# Substitutions in a nanobody designed against methylmalonyl-CoA epimerase

Target, bacterial methylmalonyl-CoA epimerase: MKIDHINFNVSNLNQSVEFYKKIFGLEEKESGTSNASGNKYKIIGHPEKFYLCLYENTDNVKQNGFNHFGINVDNFQEMIELLRKNKVKIHYGGVVDWPESKSAYIEGPDGEEIEITQFFGGKLN

Starting nanobody, numbered sequentially like the target: EVQLVESGGGLVQAGGFLRLSCELRGSTSTNYNVAWFRQAPGKEREFVAGMSYGIIVAEFVKGRFTISRDNAKSTVYLQMSSLKPEDTAIYFCARTKSYGRSLFESKMAYWGRGTQVTVSS

Predicted complex (target, then binder):
């Protein structure tokens, strides 16, 4: 298993993307606008290593930062069975189907949101 | 004082539709997450749909329910279509204290009193 992604809010999307590109060589893999917030987002990273999911939030920027992180697992069904055996709640009404992958959302002991992913990066190219 | 007031519930026949509204009174900003939960008699409250950095909709209502938000009116909506008897429940809107947190029930700081939805066969 490996880290799939980290999701967080930034105050200036282009500035953050340029910083990560310049310092860490991360490549843009997807961009768009959230239907939920209308906020712009970009997914950047190294293929096969990890992704950063950056959402632009210019309102009350002092609250920007970490939203959740993703862990990619080798056998998603076995992980779901393990969660149920250990009575770990799968939030949001159960397993969530995405176009190219499945996710389970769980809560860590300190309330952190953890996304367990079936396929790394949801099969981004 | 923050108050959430649901409306739009009622009795509807299977296959019908309803639009629930949640007015978010006393909020000085819109910098928070919002979600709908529901509770049927004798069951635990369950997540239906929510809005944070993105939209998440529970699989059991995906394609039938749509969540939306009008910040100018401080109102959150749940558009419900293709209603089934198993959708019968009290529907609650909820919000977090601040934006960027999860939509987990444990993270909701403010709750409405709920609105009854009853779907007859």
């Amino acid at each position: 298993m490996k880290i799939d992604h980290i999701n967080f809010n930034v105050s200036n999307l282009n500035q953050s993307v340029e910083f990560y590109k310049k310092i860490f060589g991360l490549e843009e893999k997807e961009s768009g606008t959230s239907n939920a917030s209308g906020n712009k987002y970009k997914i950047i990273g190294h293929p096969e290593k990890f992704y950063l999911c950056l959402y632009e939030n210019t309102d009350n920027v002092k609250q920007n930062g970490f939203n959740h992180f993703g862990i990619n697992v080798d056998n998603f069904q076995e992980m779901i069975e393990l969660l149920r055996k250990n009575k770990v709640k799968i939030h949001y009404g159960g397993v969530v189907d995405w176009p190219e992958s499945k996710s389970a959302y769980i809560e860590g002991p300190d309330g952190e949101e953890i996304e367990i992913t079936q396929f790394f990066g949801g099969k981004l190219n | 004082e923050v108050q959430l007031v649901e409306s739009g519930g009622g009795l509807v026949q299977a296959g019908g539709f309803l639009r629930l509204s949640c007015e978010l009174r006393g909020s000085t900003s819109t910098n928070y997450n919002v979600a709908w939960f529901r509770q049927a008699p004798g069951k635990e409250r369950e997540f239906v749909a929510g809005m944070s950095y993105g939209i998440i909709v529970a699989e059991f209502v995906k394609g039938r329910f749509t969540i939306s938000r009008d910040n100018a009116k401080s109102t959150v909506y749940l558009q419900m279509s293709s209603l089934k008897p198993e959708d019968t429940a009290i529907y609650f809107c909820a919000r977090t204290k601040s934006y960027g947190r999860s939509l987990f029930e444990s993270k909701m700081a403010y709750w409405g009193r709920g609105t009854q939805v009853t779907v007859s066969s």

All structures and binding changes described here come from computational prediction, not from measurement.

Trial 1. In terms of binding the target, Y53W/F104P is predicted to make the binder far inferior to the starting design, which remains the incumbent. Originally, CDR2 Tyr53 rests against target Asn7, Tyr55, Asn67 and His68 and hydrogen-bonds to His68. CDR3 Phe104 covers target His91, Tyr92, Ile106, Glu107 and Glu113. The variant cannot be placed reliably, so crowding by tryptophan and backbone restriction by proline are only possible causes.

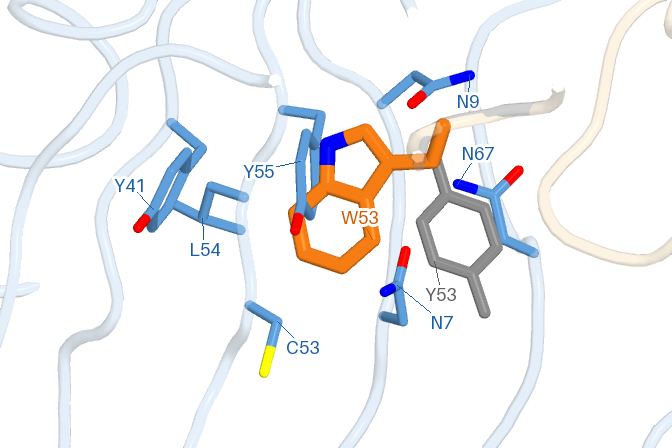
Y53W laid onto the earlier pose near target Asn7, Tyr55 and Asn67, with the old side chain gray, the new one orange and target residues blue. Dashes in these pictures mark polar contacts in a single prediction; the description keeps to bonds found in a majority of the models.

Trial 2. After S98Y/R101E, the binder is predicted to show a large gain in affinity over the incumbent, and both CDR3 substitutions are kept. Ser98 only grazes target Gln63, whereas the longer Tyr98 packs against it, plausibly adding buried surface. Neither arginine nor glutamate at 101 makes a stable contact, so any contribution from the charge reversal is unexplained.

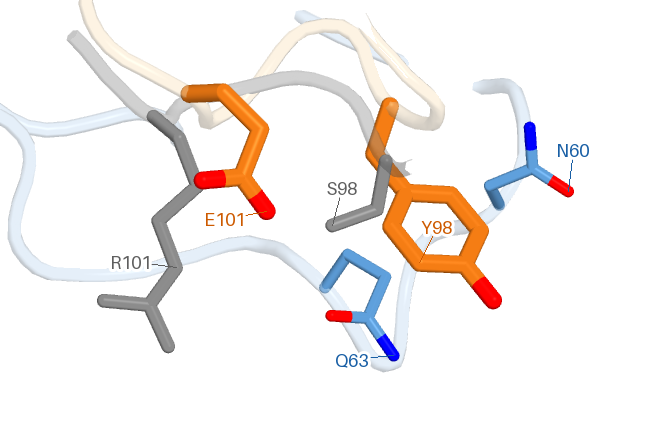
S98Y/R101E with target Asn60 and Gln63.

Trial 3. Y99I/F104L appears in the model to impair binding severely and is discarded. CDR3 Tyr99 lies against target Asn9, Ser37 and Asn57 and hydrogen-bonds to Asn39; isoleucine retains only Asn57. Leu104 keeps most of the phenylalanine's partners but loses target Ile106. The smaller aliphatic side chains probably fill these sites less well, although their effects cannot be separated.

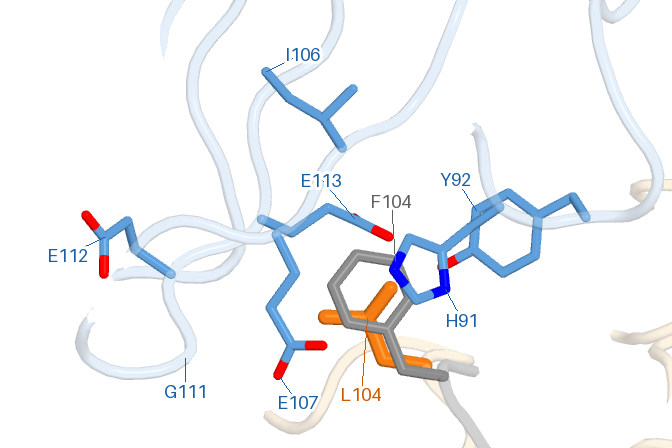
F104L with target His91, Tyr92, Ile106, Glu107 and Glu113.

Trial 4. For target binding, S29N/L103W is expected to leave the binder far inferior to the incumbent, and it is dropped. CDR1 Ser29 hydrogen-bonds to target Asp59, but asparagine finds no lasting partner, and nearby binder Asn31 loses target Asn57 and Asp59. In CDR3, Trp103 merely reproduces leucine's packing and backbone hydrogen bond with target Tyr92. The loosened CDR1 may account for part of the loss.

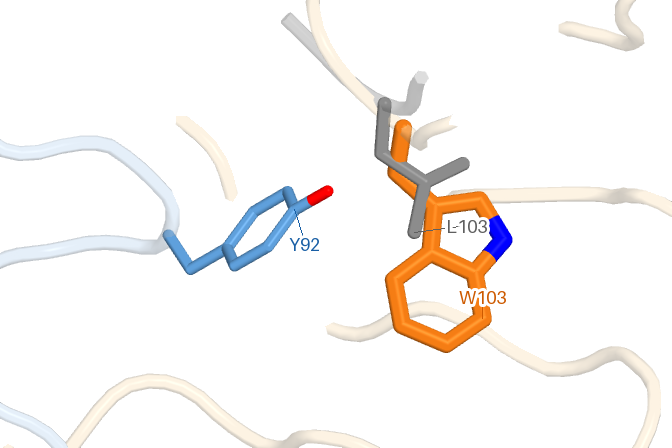
L103W with target Tyr92.

Trial 5. After G54S/S106R, the binder shows a computed gain in affinity, and the variant becomes the incumbent. At CDR3 position 106, serine's hydrogen bond to target Glu107 gives way to packing and a salt bridge, and the arginine also reaches the backbone of target Gly111. CDR2 Ser54, like glycine, only brushes the target. Charge pairing is the likelier source of the gain, which comes even though binder Glu59 loses its contacts with target Val96 and Asp97.

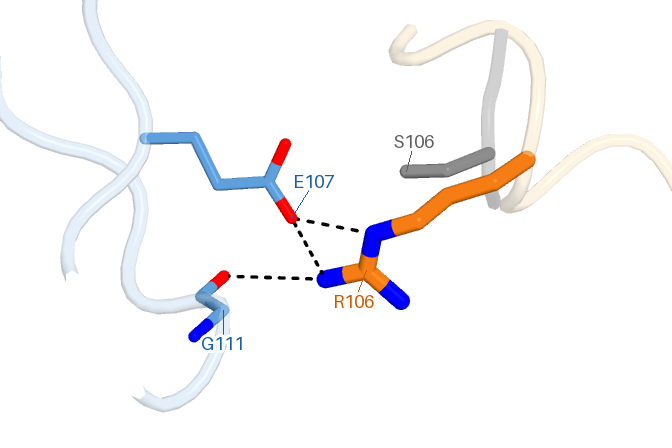
S106R with target Glu107 and Gly111.

Trial 6. N33S/S52R appears to improve predicted binding, and both substitutions are carried forward. CDR1 position 33 has no persistent contact before or after. CDR2 Ser52 scarcely reaches the target, whereas Arg52 forms a salt bridge with target Glu113 and a hydrogen bond to Asn67. Neighboring binder Tyr53 gains hydrogen bonds to target Asn9 and Asn67, while binder Tyr99 loses its bond to Asn39. A long cationic side chain again seems to suit an acidic partner, though it is not tested alone.

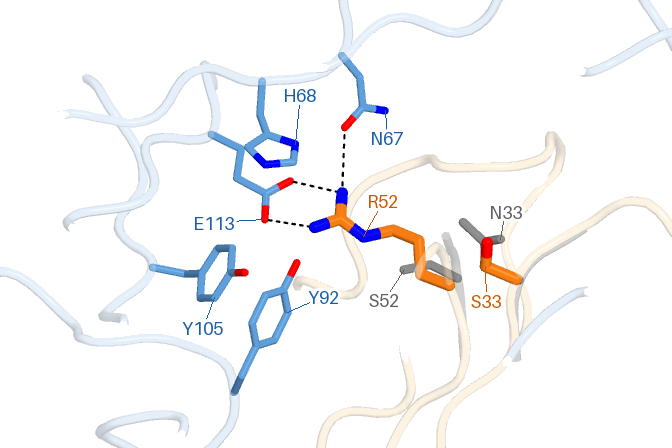
S52R/N33S with target Asn67, His68 and Glu113.

Trial 7. In terms of binding, Y98H/E101W is predicted to make the binder much inferior to the incumbent and is rejected. Tyr98 now packs against target Asn60 and Gln63, but the smaller histidine just skims Gln63. Trp101 adds packing on target Ser37 and a backbone hydrogen bond to Asn67, while CDR1 loses its hold on target Asn57 and Asp59. These losses presumably outweigh the additions.

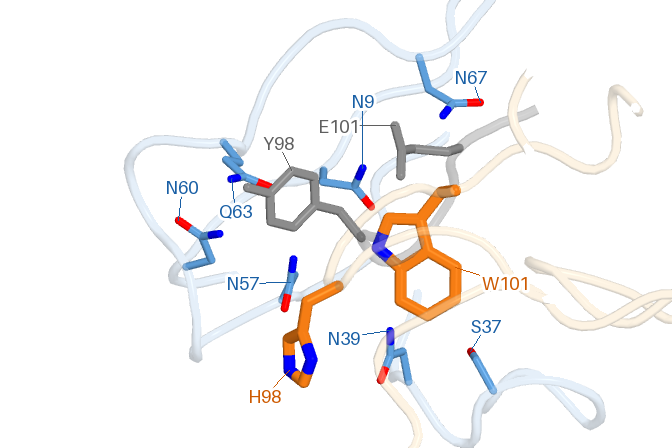
E101W/Y98H with target Ser37, Asn60, Gln63 and Asn67.

Trial 8. After N31T/S54A, the binder is expected to show rough parity in affinity with the incumbent, which stands. Thr31 trades asparagine's hydrogen bond to target Asn57 for one to Asp59 and still packs on that aspartate. Ala54 rests on target Trp98, as Ser54 now does. These like-for-like contacts suggest that the hydroxyl at 54 is dispensable.

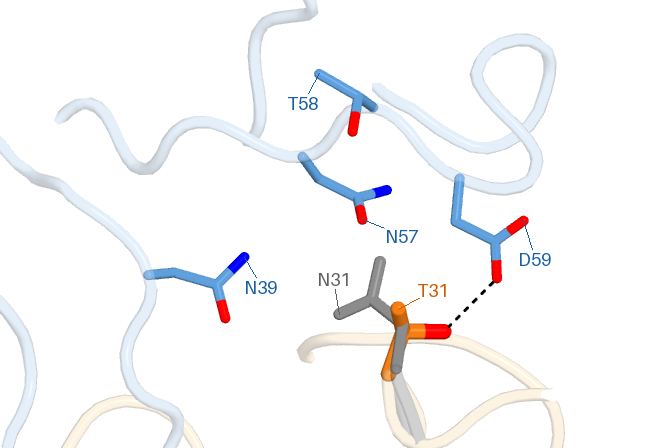
N31T with target Asn57 and Asp59.

Trial 9. A58I/G100Y appears in the model to impair binding and is not kept. CDR2 position 58 shifts its packing from target Gly93 to Tyr92. In CDR3, Tyr100 preserves glycine's backbone hydrogen bond to target Asn67, adds another to Asn60, and packs on Asn9, Asn57 and Gln63. However, binder Ser29, Glu59 and Lys62 lose, respectively, a hydrogen bond to target Asp59, a backbone bond to Gly93 and a salt bridge with Asp97. The added bulk may displace useful interactions.

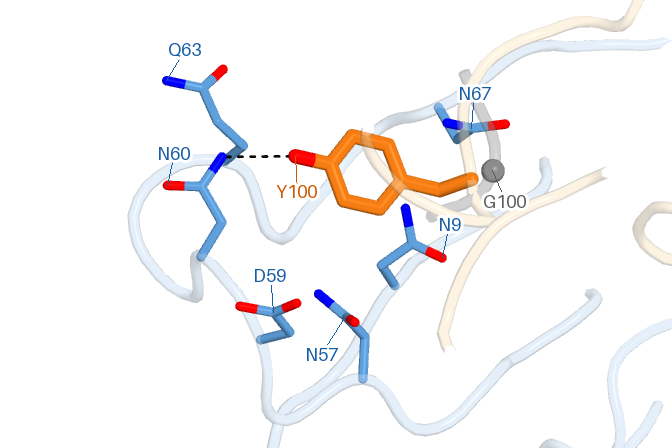
G100Y with target Asn9, Asn57, Asn60, Gln63 and Asn67.

Trial 10. As to target binding, M51Q/Y53V makes the modelled binder far inferior to the incumbent, and it is set aside. CDR2 Gln51 meets target Ala36 as methionine does. Val53 packs on target Tyr41 and Tyr55 but gives up tyrosine's hydrogen bonds to Asn9, Asn67 and Ser34 and its contact with His68. Together with trial 1, this suggests that the site suits tyrosine's particular shape and polarity.

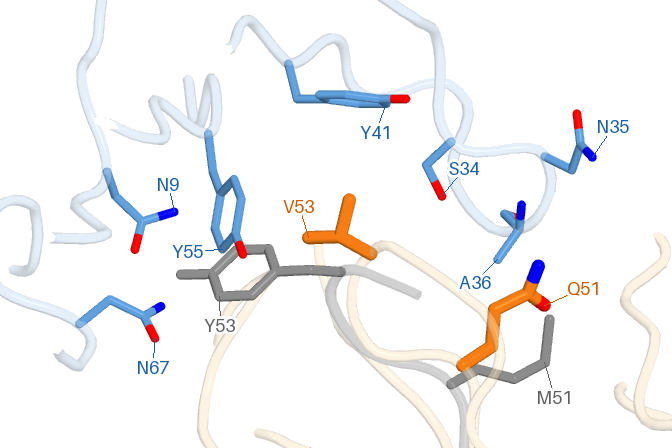
Y53V/M51Q with target Asn9, Ala36, Tyr41, Tyr55 and Asn67.

Trial 11. After G100H/L103M, the binder is predicted to lose affinity relative to the incumbent, which is retained. Met103 keeps leucine's interactions with target Tyr92. His100 adds hydrogen bonds to target Asn9 and Ser37 and packs on Tyr55, but binder Tyr53 loses its bonds to Asn9 and Asn67, gaining one to His68. As in trial 9, a ring at 100 may cost more elsewhere than it contributes.

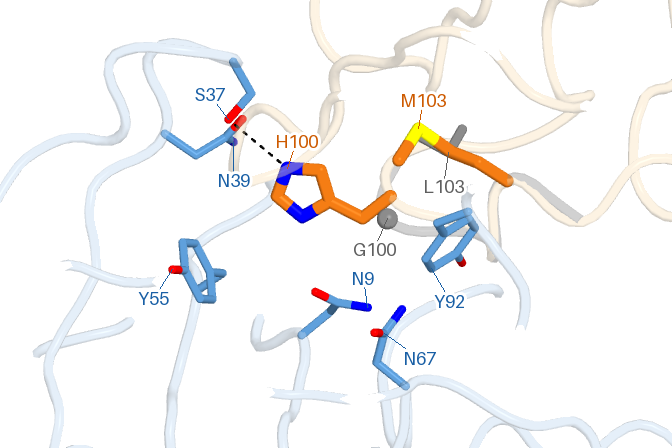
G100H/L103M with target Asn9, Ser37, Tyr55, Asn67 and Tyr92.

Trial 12. I56T/Y99I appears to impair predicted binding greatly and is discarded. CDR2 Thr56 still contacts target Tyr92 and Val96, as isoleucine does. The incumbent's Tyr99 hydrogen-bonds to target Ser37 and, through its backbone, to Asn9, and packs on Ser37, Asn39, Tyr55 and Asn57. Ile99 makes only glancing contacts, and binder Arg52 and Tyr53 lose target Asn67. Removing the tyrosine is the more probable cause.

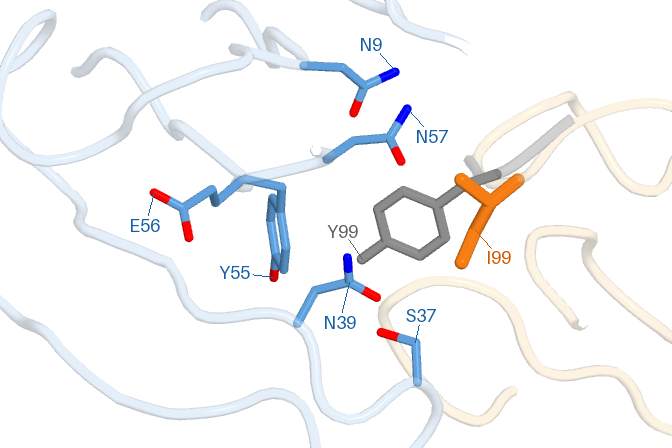
Y99I with target Asn9, Ser37, Asn39, Tyr55 and Asn57.

Trial 13. In terms of binding, E59M/Y99L is expected to make the binder far inferior to the incumbent and is dropped. CDR2 Met59 lacks glutamate's backbone hydrogen bond to target Gly93. Leu99 keeps the backbone bond to target Asn9 and packing on Asn39 but loses Ser37, Tyr55 and Asn57. Leucine, like isoleucine, seems unable to replace the ring and hydroxyl.

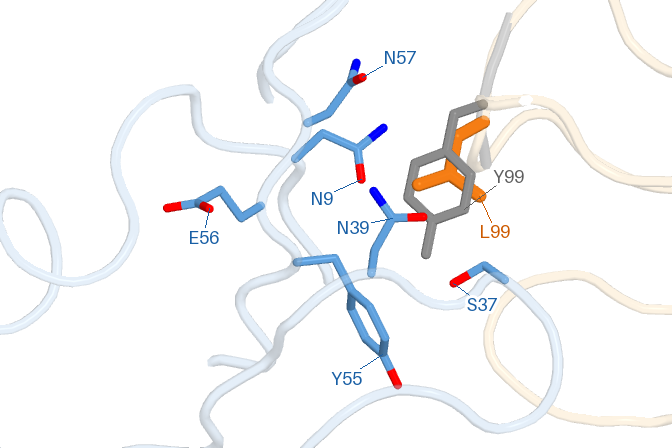
Y99L with target Asn9, Ser37, Asn39, Tyr55 and Asn57.

Trial 14. After Y99G/F104S, the binder shows a large computed loss in affinity, and the incumbent stands. Two broad aromatic contacts all but vanish: Gly99 only grazes target Asn9, and Ser104 makes faint contact with target His91, Tyr92 and Glu107. Both sites are probably left underfilled.

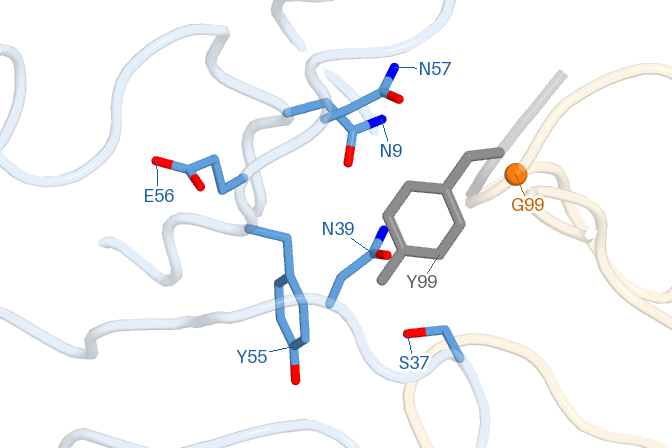
Y99G with target Asn9, Ser37, Asn39, Tyr55 and Asn57.

Trial 15. L103V/F104Y appears in the model to impair binding and is rejected. Val103 retains leucine's interactions with target Tyr92. Tyr104 keeps phenylalanine's packing partners and adds a hydrogen bond to the backbone of target Ile106, while binder Lys107 loses its bond to target Gly111. These modest changes do not clearly explain the result.

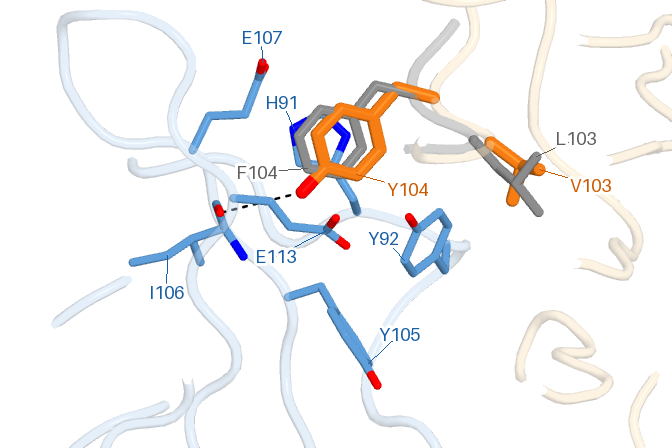
F104Y/L103V with target His91, Tyr92, Ile106, Glu107 and Glu113.

The best design is that of trial 6, which carries N33S/S52R/G54S/S98Y/R101E/S106R. Its interface is modelled with confidence, and it is predicted to bind far better than the starting nanobody.

Final sequence: EVQLVESGGGLVQAGGFLRLSCELRGSTSTNYSVAWFRQAPGKEREFVAGMRYSIIVAEFVKGRFTISRDNAKSTVYLQMSSLKPEDTAIYFCARTKYYGESLFERKMAYWGRGTQVTVSS

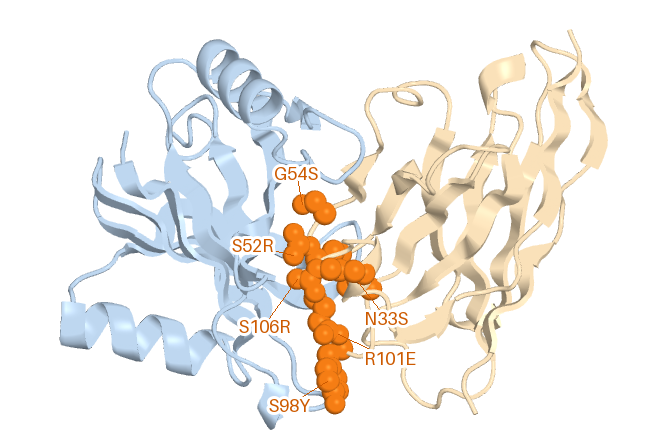
The final complex, with the target pale blue, the binder pale orange and side chains that differ from the start as orange spheres.

Because every trial pairs two substitutions, preferences at single positions are inferences. The predictions favor an aromatic core on the binder: Tyr53 against target Asn9, Tyr55, Asn67 and His68; Tyr99 against target Ser37, Asn39, Tyr55 and Asn57; and Phe104 against target His91, Tyr92, Glu107 and Glu113. Around this core they favor tyrosine at binder 98 to reach target Asn60 and Gln63, and arginines at binder 52 and 106 to pair with target Glu113 and Glu107. They also favor keeping binder Leu103 on target Tyr92 and a small polar Ser29 beside target Asp59, while binder 31 and 54 seem to tolerate conservative changes. They disfavor replacing any core aromatic, putting a ring in place of binder Gly100, and adding bulk that gains new contacts at the expense of established ones.